# Side-chain swaps in a minibinder against an RNase III domain protein

The target, an RNase III domain-containing protein from Didymodactylos carnosus, possibly one domain of it: MGNSEAKQRAQLLYTIQSNCGYWFKNKQILEEALTHDSCRLTNPEILTYERLEYLGDSFLGWIITDYLFRKYLSDNEGDLSRKRSDLVSSSMQRKIADKLRIDEYIKFDKSVQNQNSGQAFRKYDKFVEALIGGIYIDGGFEKAKSIVYNLWGLDELGSCIIC

The starting design, an 84-residue minibinder: SENIAAIPSFAARKRAYRALIERAAERLKEQLAGGEITADEFMDRARKYLYPIIEGQPGIPDEDFVAAVDIMDEVIFEEIARNQ

Predicted starting complex, target first:
Amino acid sequence: MGNSEAKQRAQLLYTIQSNCGYWFKNKQILEEALTHDSCRLTNPEILTYERLEYLGDSFLGWIITDYLFRKYLSDNEGDLSRKRSDLVSSSMQRKIADKLRIDEYIKFDKSVQNQNSGQAFRKYDKFVEALIGGIYIDGGFEKAKSIVYNLWGLDELGSCIIC
Amino acid sequence: SENIAAIPSFAARKRAYRALIERAAERLKEQLAGGEITADEFMDRARKYLYPIIEGQPGIPDEDFVAAVDIMDEVIFEEIARNQ
């Protein structure tokens, strides 16, 4: 009955892991990170992305702060703050969400999938943070740091893969 | 006759998929155990090699596909753990 949907979901989860470069040990964490809160309309007990986003927001901020602190030895706090604001901005995170095509993997309740607010759902920066939070919980600090570095294009030459 | 999907029992098909995956992964497991590749290289190469083999199974039912992908992941992580 739902086997075709289950197969399609398995294929989507394989693809997002390949695209982001991290293979989850516990796939339920990945599902949680990619589950929109509309899904509680039909399943009130389902775990959704928000707690992982909360964790991922703090983790991203810390990683970017640490990177900037070590990279820009001549910057004062104000300069570092401005650079961090740019790198953790909604605009930057939307660029990363677009590169991952993360909107293709988000699970919505069927009642909202075809809503007029489709463009509101295209603001998927919150799911980037949820994914990072999920990777941290599943894979640990160093794996999550490596993924953030790769997604943001952070290296000693300052190249930006997204840009 | 070699078609796993033709086996009547789902439990028996799962065992057959695991045997298939284990056989297909044998060379990569040897490379990991021998130090020729890292755990990260093994994970990436093993998935890229095994996933199309699962997709290519003749007449694979959707529930079998899902189970086989889970088995692939189990085999990979078990092997990495074995070599740590």
């Amino acid at each position: 009955m739902g086997n075709s949907e289950a197969k399609q979901r398995a294929q989507l989860l394989y693809t997002i892991q390949s695209n982001c470069g991290y293979w989850f040990k516990n796939k339920q964490i990945l599902e949680e990170a990619l589950t929109h809160d509309s899904c509680r309309l039909t399943n009130p007990e389902i775990l959704t992305y928000e707690r992982l986003e909360y964790l991922g927001d703090s983790f991203l901020g810390w990683i970017i702060t640490d990177y900037l602190f070590r990279k820009y030895l001549s910057d004062n706090e104000g300069d570092l703050s401005r650079k961090r604001s740019d790198l953790v901005s909604s605009s930057m995170q939307r660029k990363i969400a677009d590169k991952l095509r993360i909107d293709e993997y988000i699970k919505f309740d069927k009642s909202v999938q075809n809503q007029n607010s489709g463009q509101a759902f295209r603001k998927y920066d919150k799911f980037v943070e949820a994914l990072i939070g999920g990777i941290y919980i599943d894979g640990g600090f160093e794996k999550a740091k490596s993924i953030v570095y790769n997604l943001w294009g952070l290296d000693e030459l300052g190249s930006c893969i997204i840009c | 006759s070699e078609n796993i999907a033709a086996i009547p029992s789902f439990a028996a098909r799962k065992r057959a998929y695991r045997a298939l995956i284990e056989r297909a992964a044998e060379r990569l497991k040897e490379q990991l155990a021998g130090g020729e590749i890292t755990a990260d290289e093994f994970m990436d190469r093993a998935r890229k090699y095994l996933y199309p083999i699962i997709e290519g199974q003749p007449g694979i039912p959707d529930e079998d596909f899902v189970a086989a992908v889970d088995i692939m992941d189990e085999v990979i992580f078990e092997e990495i753990a074995r070599n740590q």

The site on the target comprised helical residues Asn3, Ser4, Ala6, Lys7, Ala10, Gln11, Tyr14, Ser18, Lys27 and Lys143, plus loop residues Trp23, Phe24 and Lys25. The binder met it with its second helix (contacts from 40 to 55) and its third (62 to 77).

Every structure and binding effect here came from computation, and none from measurement. We compared each variant with its parent, the best design up to that point.

## Glu63Lys and Val69Ile

We began with Glu63Lys and Val69Ile, and predicted affinity was higher. Before and after, binder position 63 only grazed target Asn3, and position 69 only grazed target Lys27. Elsewhere, binder Glu55 gained a hydrogen bond to target Gln11, so the benefit may have been indirect. This variant became the parent.

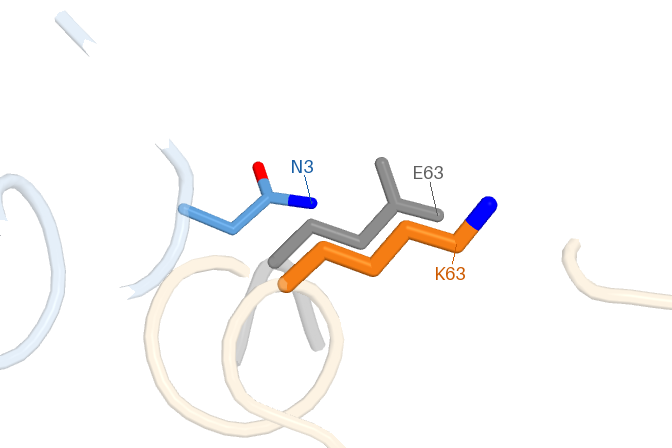
Glu63Lys beside target Asn3, with the old side chain gray, the new one orange and target residues blue. Throughout, dashed lines are the polar contacts of just the one model drawn; the discussion ignores those that don't recur across predictions.

## Met43Val and Asp44Asn

With Met43Val and Asp44Asn, predicted affinity was far lower. In the parent, Met43 lay against target Trp23 and Asp44 hydrogen-bonded to it. Both replacements hardly reached that tryptophan. Valine may have been too short, although the pair could not separate the two effects. The parent stayed.

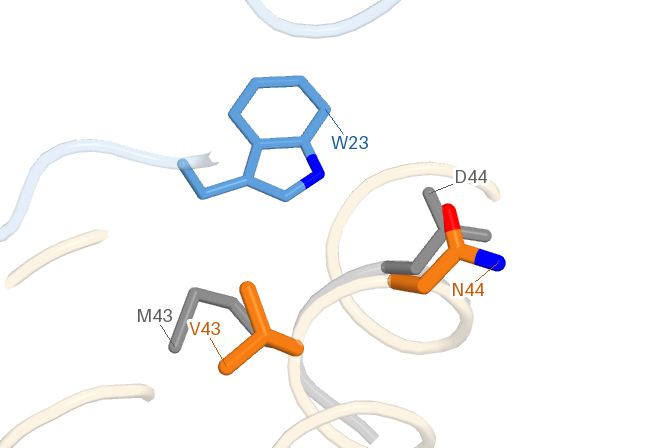
Asp44Asn and Met43Val at target Trp23.

## Asp73Glu and Phe77His

Asp73Glu with Phe77His gave much lower predicted affinity. The parent's Asp73 formed a salt bridge with target Lys27, and its Phe77 rested on target Lys25. Glutamate kept the charge on a longer arm, and histidine offered a more polar ring, but no reliable binding arrangement emerged to show which mattered.

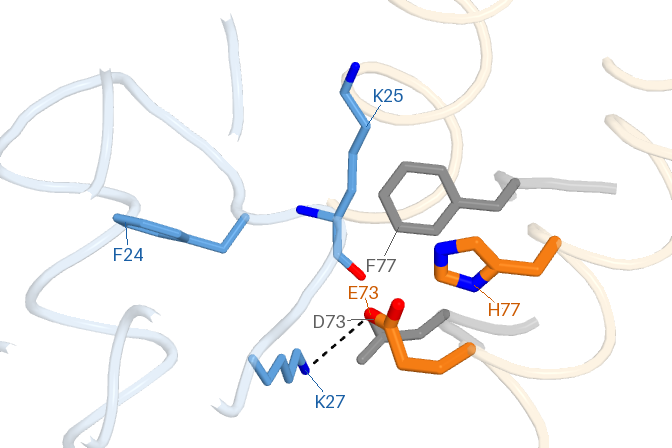
Phe77His and Asp73Glu near target Phe24, Lys25 and Lys27.

## Tyr51Ala and Phe65Leu

Predicted affinity was far lower for Tyr51Ala with Phe65Leu. Binder Tyr51 had covered target Tyr14, while Phe65 lay across target Lys7 and Gln11. The variant could not be placed with confidence. Removing both rings plausibly cost too much buried surface, especially where only alanine's methyl group remained.

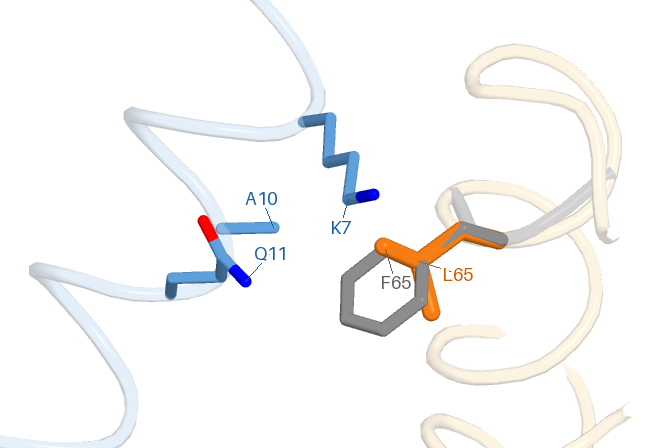
Phe65Leu near target Lys7, Ala10 and Gln11, with the variant laid onto the parent's pose.

## Glu55Leu and Phe65Tyr

Next came Glu55Leu and Phe65Tyr, with sharply lower predicted affinity. The modelled complex became uncertain. Leucine could not make Glu55's hydrogen bond to target Gln11, and tyrosine added a hydroxyl to the ring that had sat against target Lys7 and Gln11. Either change could have been responsible.

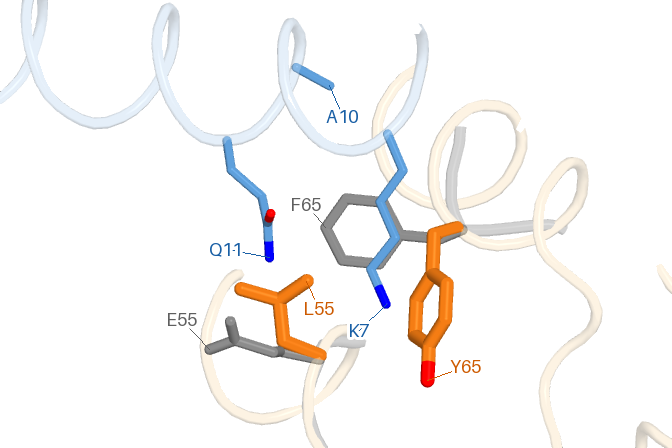
Phe65Tyr and Glu55Leu near target Lys7, Ala10 and Gln11, superimposed on the parent's pose.

## Lys48Gly and Tyr51Lys

Lys48Gly and Tyr51Lys left predicted affinity far lower. Binder Lys48 had brushed target Tyr14, Ser18 and Trp23; glycine brushed only Tyr14. Lys51 still leaned on Tyr14, and binder Arg47 and Phe77 gained packing on Tyr14 and Trp23, respectively, but Glu55's bond to target Gln11 disappeared. A flexible chain may have replaced a ring poorly, and glycine may have weakened the helix.

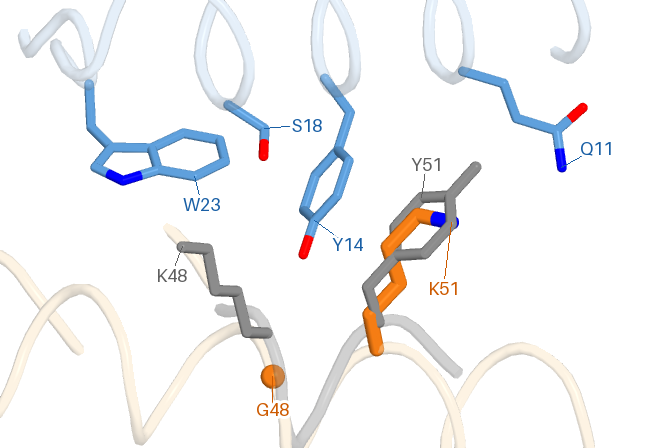
Tyr51Lys and Lys48Gly with target Gln11, Tyr14, Ser18 and Trp23.

## Tyr51Asn and Asp70Tyr

The variant carrying Tyr51Asn and Asp70Tyr had much lower predicted affinity. It traded the ring on target Tyr14 for a small amide and removed an acid that had paired with target Lys27. With no trustworthy placement of the binder, the cause stayed unresolved.

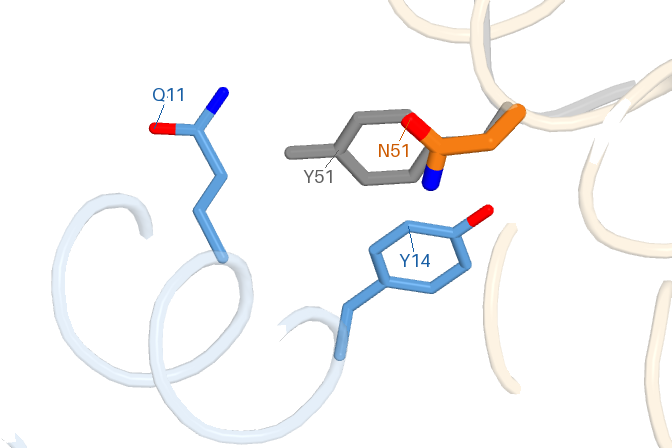
Tyr51Asn near target Gln11 and Tyr14.

## Arg47Leu and Tyr51Asp

For Arg47Leu with Tyr51Asp, predicted affinity was far lower. Binder Arg47 had lain against target Trp23, and Tyr51 against target Tyr14, so both aromatic residues lost their usual partners. No convincing complex formed. Aspartate, short and costly to strip of water, seemed a poor match for an aromatic face.

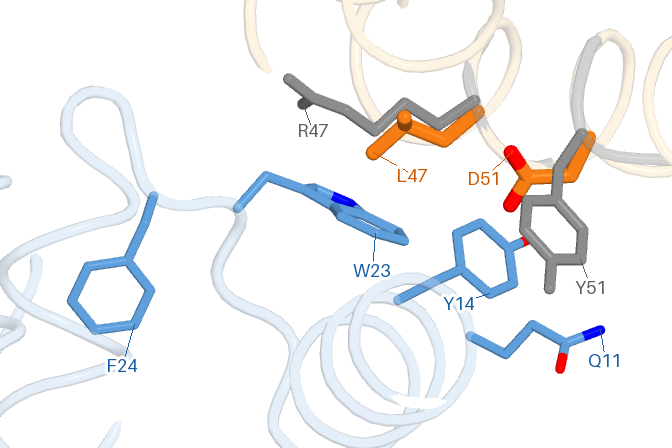
Arg47Leu and Tyr51Asp near target Gln11, Tyr14, Trp23 and Phe24, overlaid on the parent's pose.

## Asp44Asn and Arg47His

Combining Asp44Asn with Arg47His made predicted affinity higher. Asn44 kept the hydrogen bond to target Trp23, His47 took over arginine's packing there, and binder Lys48 settled against the same ring. Binder Asp70 lost its salt bridge to target Lys27, evidently an affordable loss.

Asparagine's success here made valine the likelier problem in the earlier Met43Val pair, though neither new swap was tested alone. This variant became the parent.

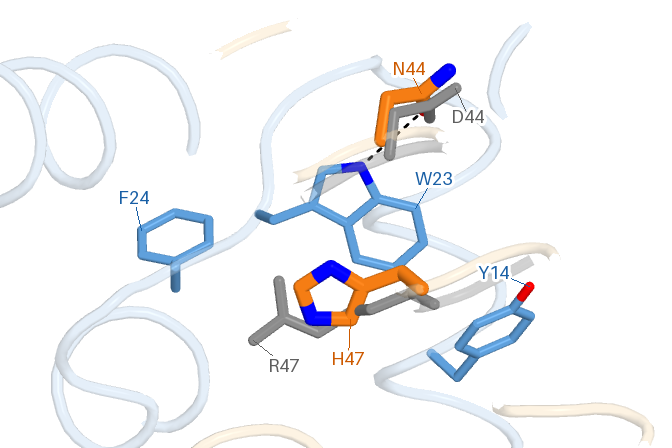
Arg47His and Asp44Asn beside target Tyr14, Trp23 and Phe24.

## His47Lys and Asp62Leu

His47Lys and Asp62Leu brought far lower predicted affinity. His47 had rested on target Trp23. Asp62 had nestled against target Asn3, Ser4 and Lys7, hydrogen-bonding to the Ser4 backbone and pairing with Lys7's charge. Leucine could provide neither polar interaction, a plausible reason why the binder found no dependable position, though Lys47 may have contributed.

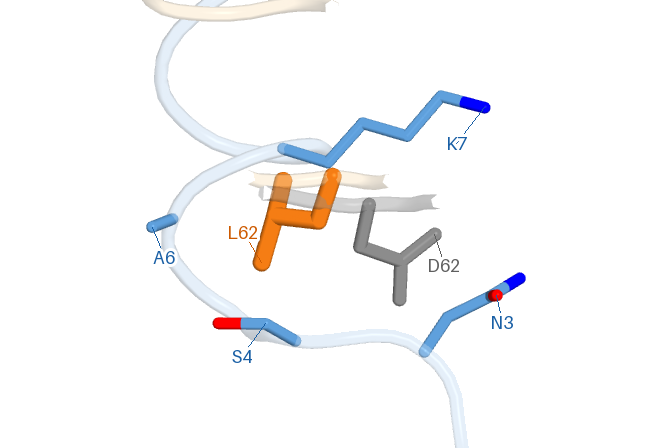
Asp62Leu near target Asn3, Ser4, Ala6 and Lys7.

## Tyr51Ile and Phe65Trp

Predicted affinity was much lower after Tyr51Ile and Phe65Trp. Trp65 added target Ala10 to its contacts with Lys7 and Gln11, but Ile51 scarcely met target Tyr14. Binder His47, Ile69 and Asp73 picked up contacts with Tyr14, while Lys48 left target Trp23 and Asp62 lost its backbone bond to target Ser4. The new contacts apparently could not replace the old.

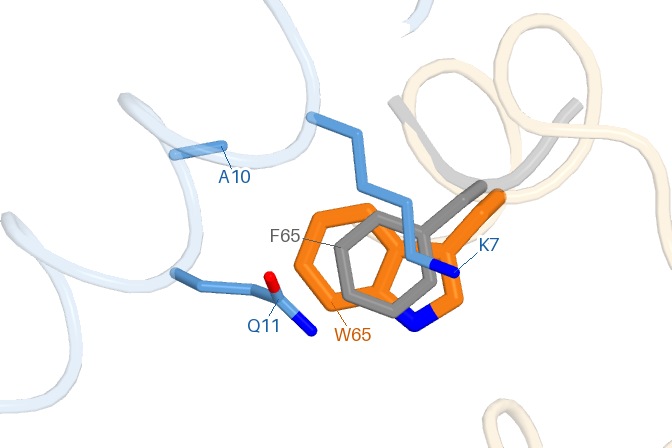
Phe65Trp against target Lys7, Ala10 and Gln11.

## Phe65Leu and Asp73His

With Phe65Leu and Asp73His, predicted affinity was essentially unchanged. Leu65 held target Lys7 but gave up Gln11. His73 exchanged the salt bridge for packing on target Lys25 and Lys27 and a hydrogen bond to the Lys25 backbone.

Binder Asp70 regained Lys27, His47 made a backbone hydrogen bond to target Tyr14, and Asp62 lost its bond to target Ser4. Gains and losses may have cancelled, and the parent stayed.

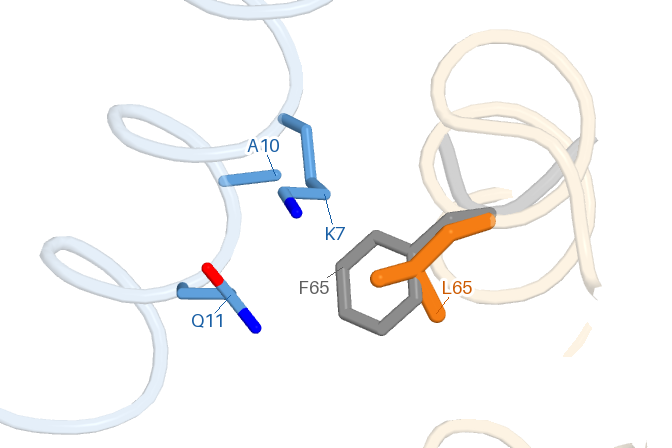
Phe65Leu beside target Lys7, Ala10 and Gln11.

## Tyr51Asp and Phe65Leu

Pairing Tyr51Asp with Phe65Leu gave far lower predicted affinity. The rings facing target Tyr14, Lys7 and Gln11 were gone, and the binder's placement was uncertain. Because Leu65 had just been tolerated, suspicion fell on Asp51, although His73 might have compensated in that earlier variant.

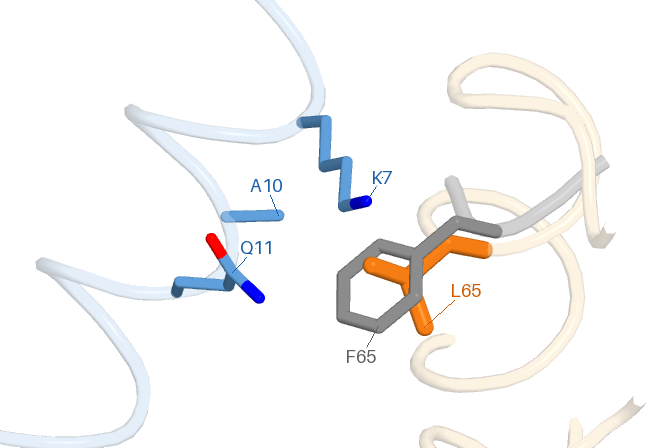
Phe65Leu near target Lys7, Ala10 and Gln11.

## Tyr51Phe and Phe77Val

Tyr51Phe and Phe77Val left predicted affinity about level. Phe51 stayed on target Tyr14 and also reached Gln11, suggesting that the ring mattered more than the hydroxyl. Val77 kept target Lys25 but lost Phe24, and binder Asp62's bond to the target Ser4 backbone lapsed. Neither swap was carried forward.

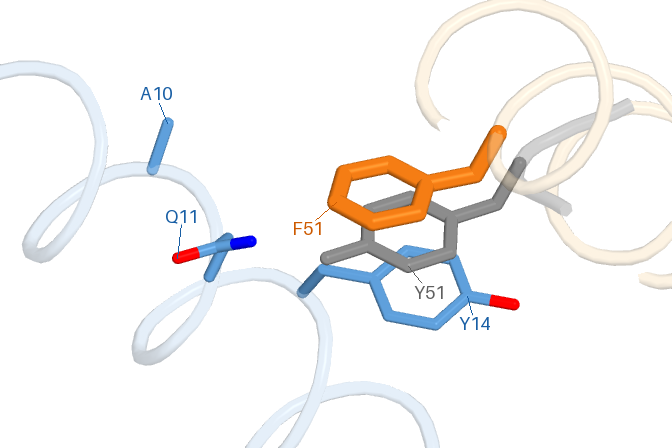
Tyr51Phe with target Ala10, Gln11 and Tyr14.

## Asn44His and Lys63Ala

Little changed in predicted affinity with Asn44His and Lys63Ala. His44 preserved the hydrogen bond to target Trp23, while Ala63 largely withdrew from target Asn3, where Lys63 had come to rest. Binder Lys48 traded Trp23 packing for a hydrogen bond to target Ser18, and His47 gained a backbone bond to target Tyr14. The Asn3 contact looked dispensable, and we kept the parent.

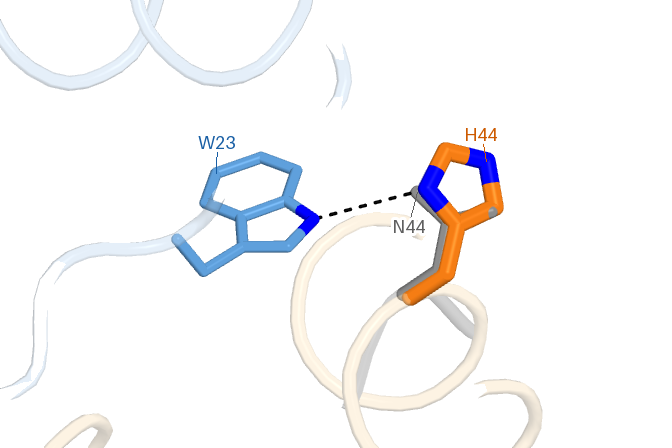
Asn44His at target Trp23.

## Met43Glu and Phe77Gln

Met43Glu with Phe77Gln produced about the same predicted affinity. Glu43 still lay against target Trp23, suggesting that reach mattered more there than a wholly nonpolar side chain. Gln77 left target Phe24 and only skimmed Lys25, while binder His47 gained a backbone hydrogen bond to target Tyr14. Again the parent stayed.

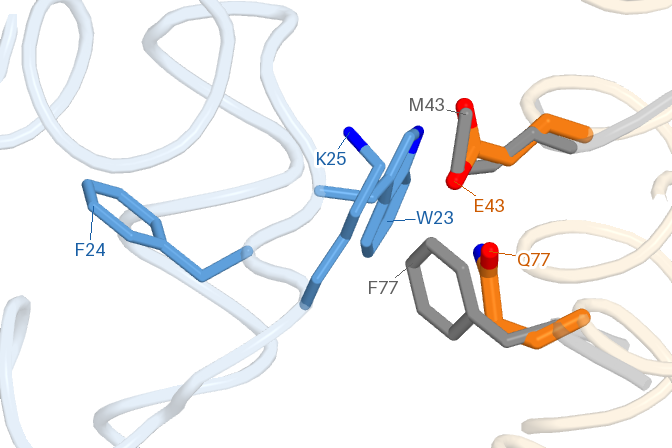
Phe77Gln and Met43Glu near target Trp23, Phe24 and Lys25.

## Met43Trp and Phe77Glu

Met43Trp and Phe77Glu resulted in far lower predicted affinity. Trp43 spread from target Trp23 onto Phe24 and Lys25 and hydrogen-bonded to the Trp23 backbone, while Glu77 made no lasting contact. The binder shifted: its Ile69 reached target Tyr14, but Asp40 lost its salt bridge to target Lys143, and Asn44 and Lys48 lost hold of Trp23. The bulky ring may have forced that movement, though Glu77 could share the blame.

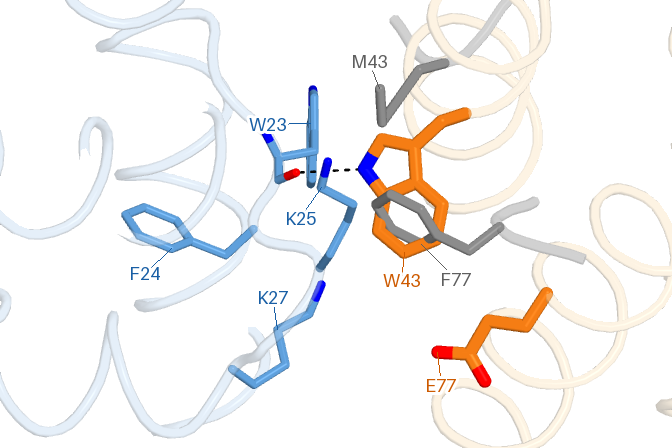
Met43Trp and Phe77Glu with target Trp23, Phe24, Lys25 and Lys27.

## What the target wanted

The best design carried Asp44Asn, Arg47His, Glu63Lys and Val69Ile. Its predicted affinity was far higher than the starting design's, and its interface was modelled with confidence.

Its sequence: SENIAAIPSFAARKRAYRALIERAAERLKEQLAGGEITADEFMNRAHKYLYPIIEGQPGIPDKDFVAAIDIMDEVIFEEIARNQ

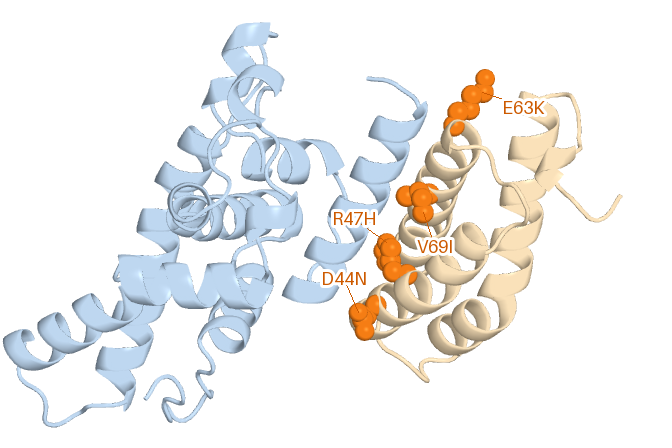
The final complex, with the target pale blue, the binder pale orange and side chains that differ from the start as orange spheres.

Since swaps always came in pairs, these lessons were inferences. The predictions most consistently favored an aromatic ring at binder position 51, against target Tyr14. Around target Trp23, they favored a long, unbulky side chain at 43, a hydrogen-bonding partner at 44, and packing from His47 and Lys48.

Along the target's first helix, they favored binder Glu55 bonding to Gln11, Asp62 engaging Ser4 and Lys7, and Phe65 packing on Lys7 and Gln11, with leucine tolerated there alongside His73. Binder Val66 on target Ala6 and Lys7, and Asp40 paired with target Lys143, were never varied. Near target Lys25 and Lys27, position 73 accepted aspartate or histidine, and 77 accepted phenylalanine, valine or glutamine.

The predictions argued against nonaromatic residues at 51 and, more tentatively, against leucine at 55 or 62, glycine at 48, tyrosine or tryptophan at 65, and valine or tryptophan at 43. They favored preserving the established fit over adding bulk that gained contacts in one place and lost them in another.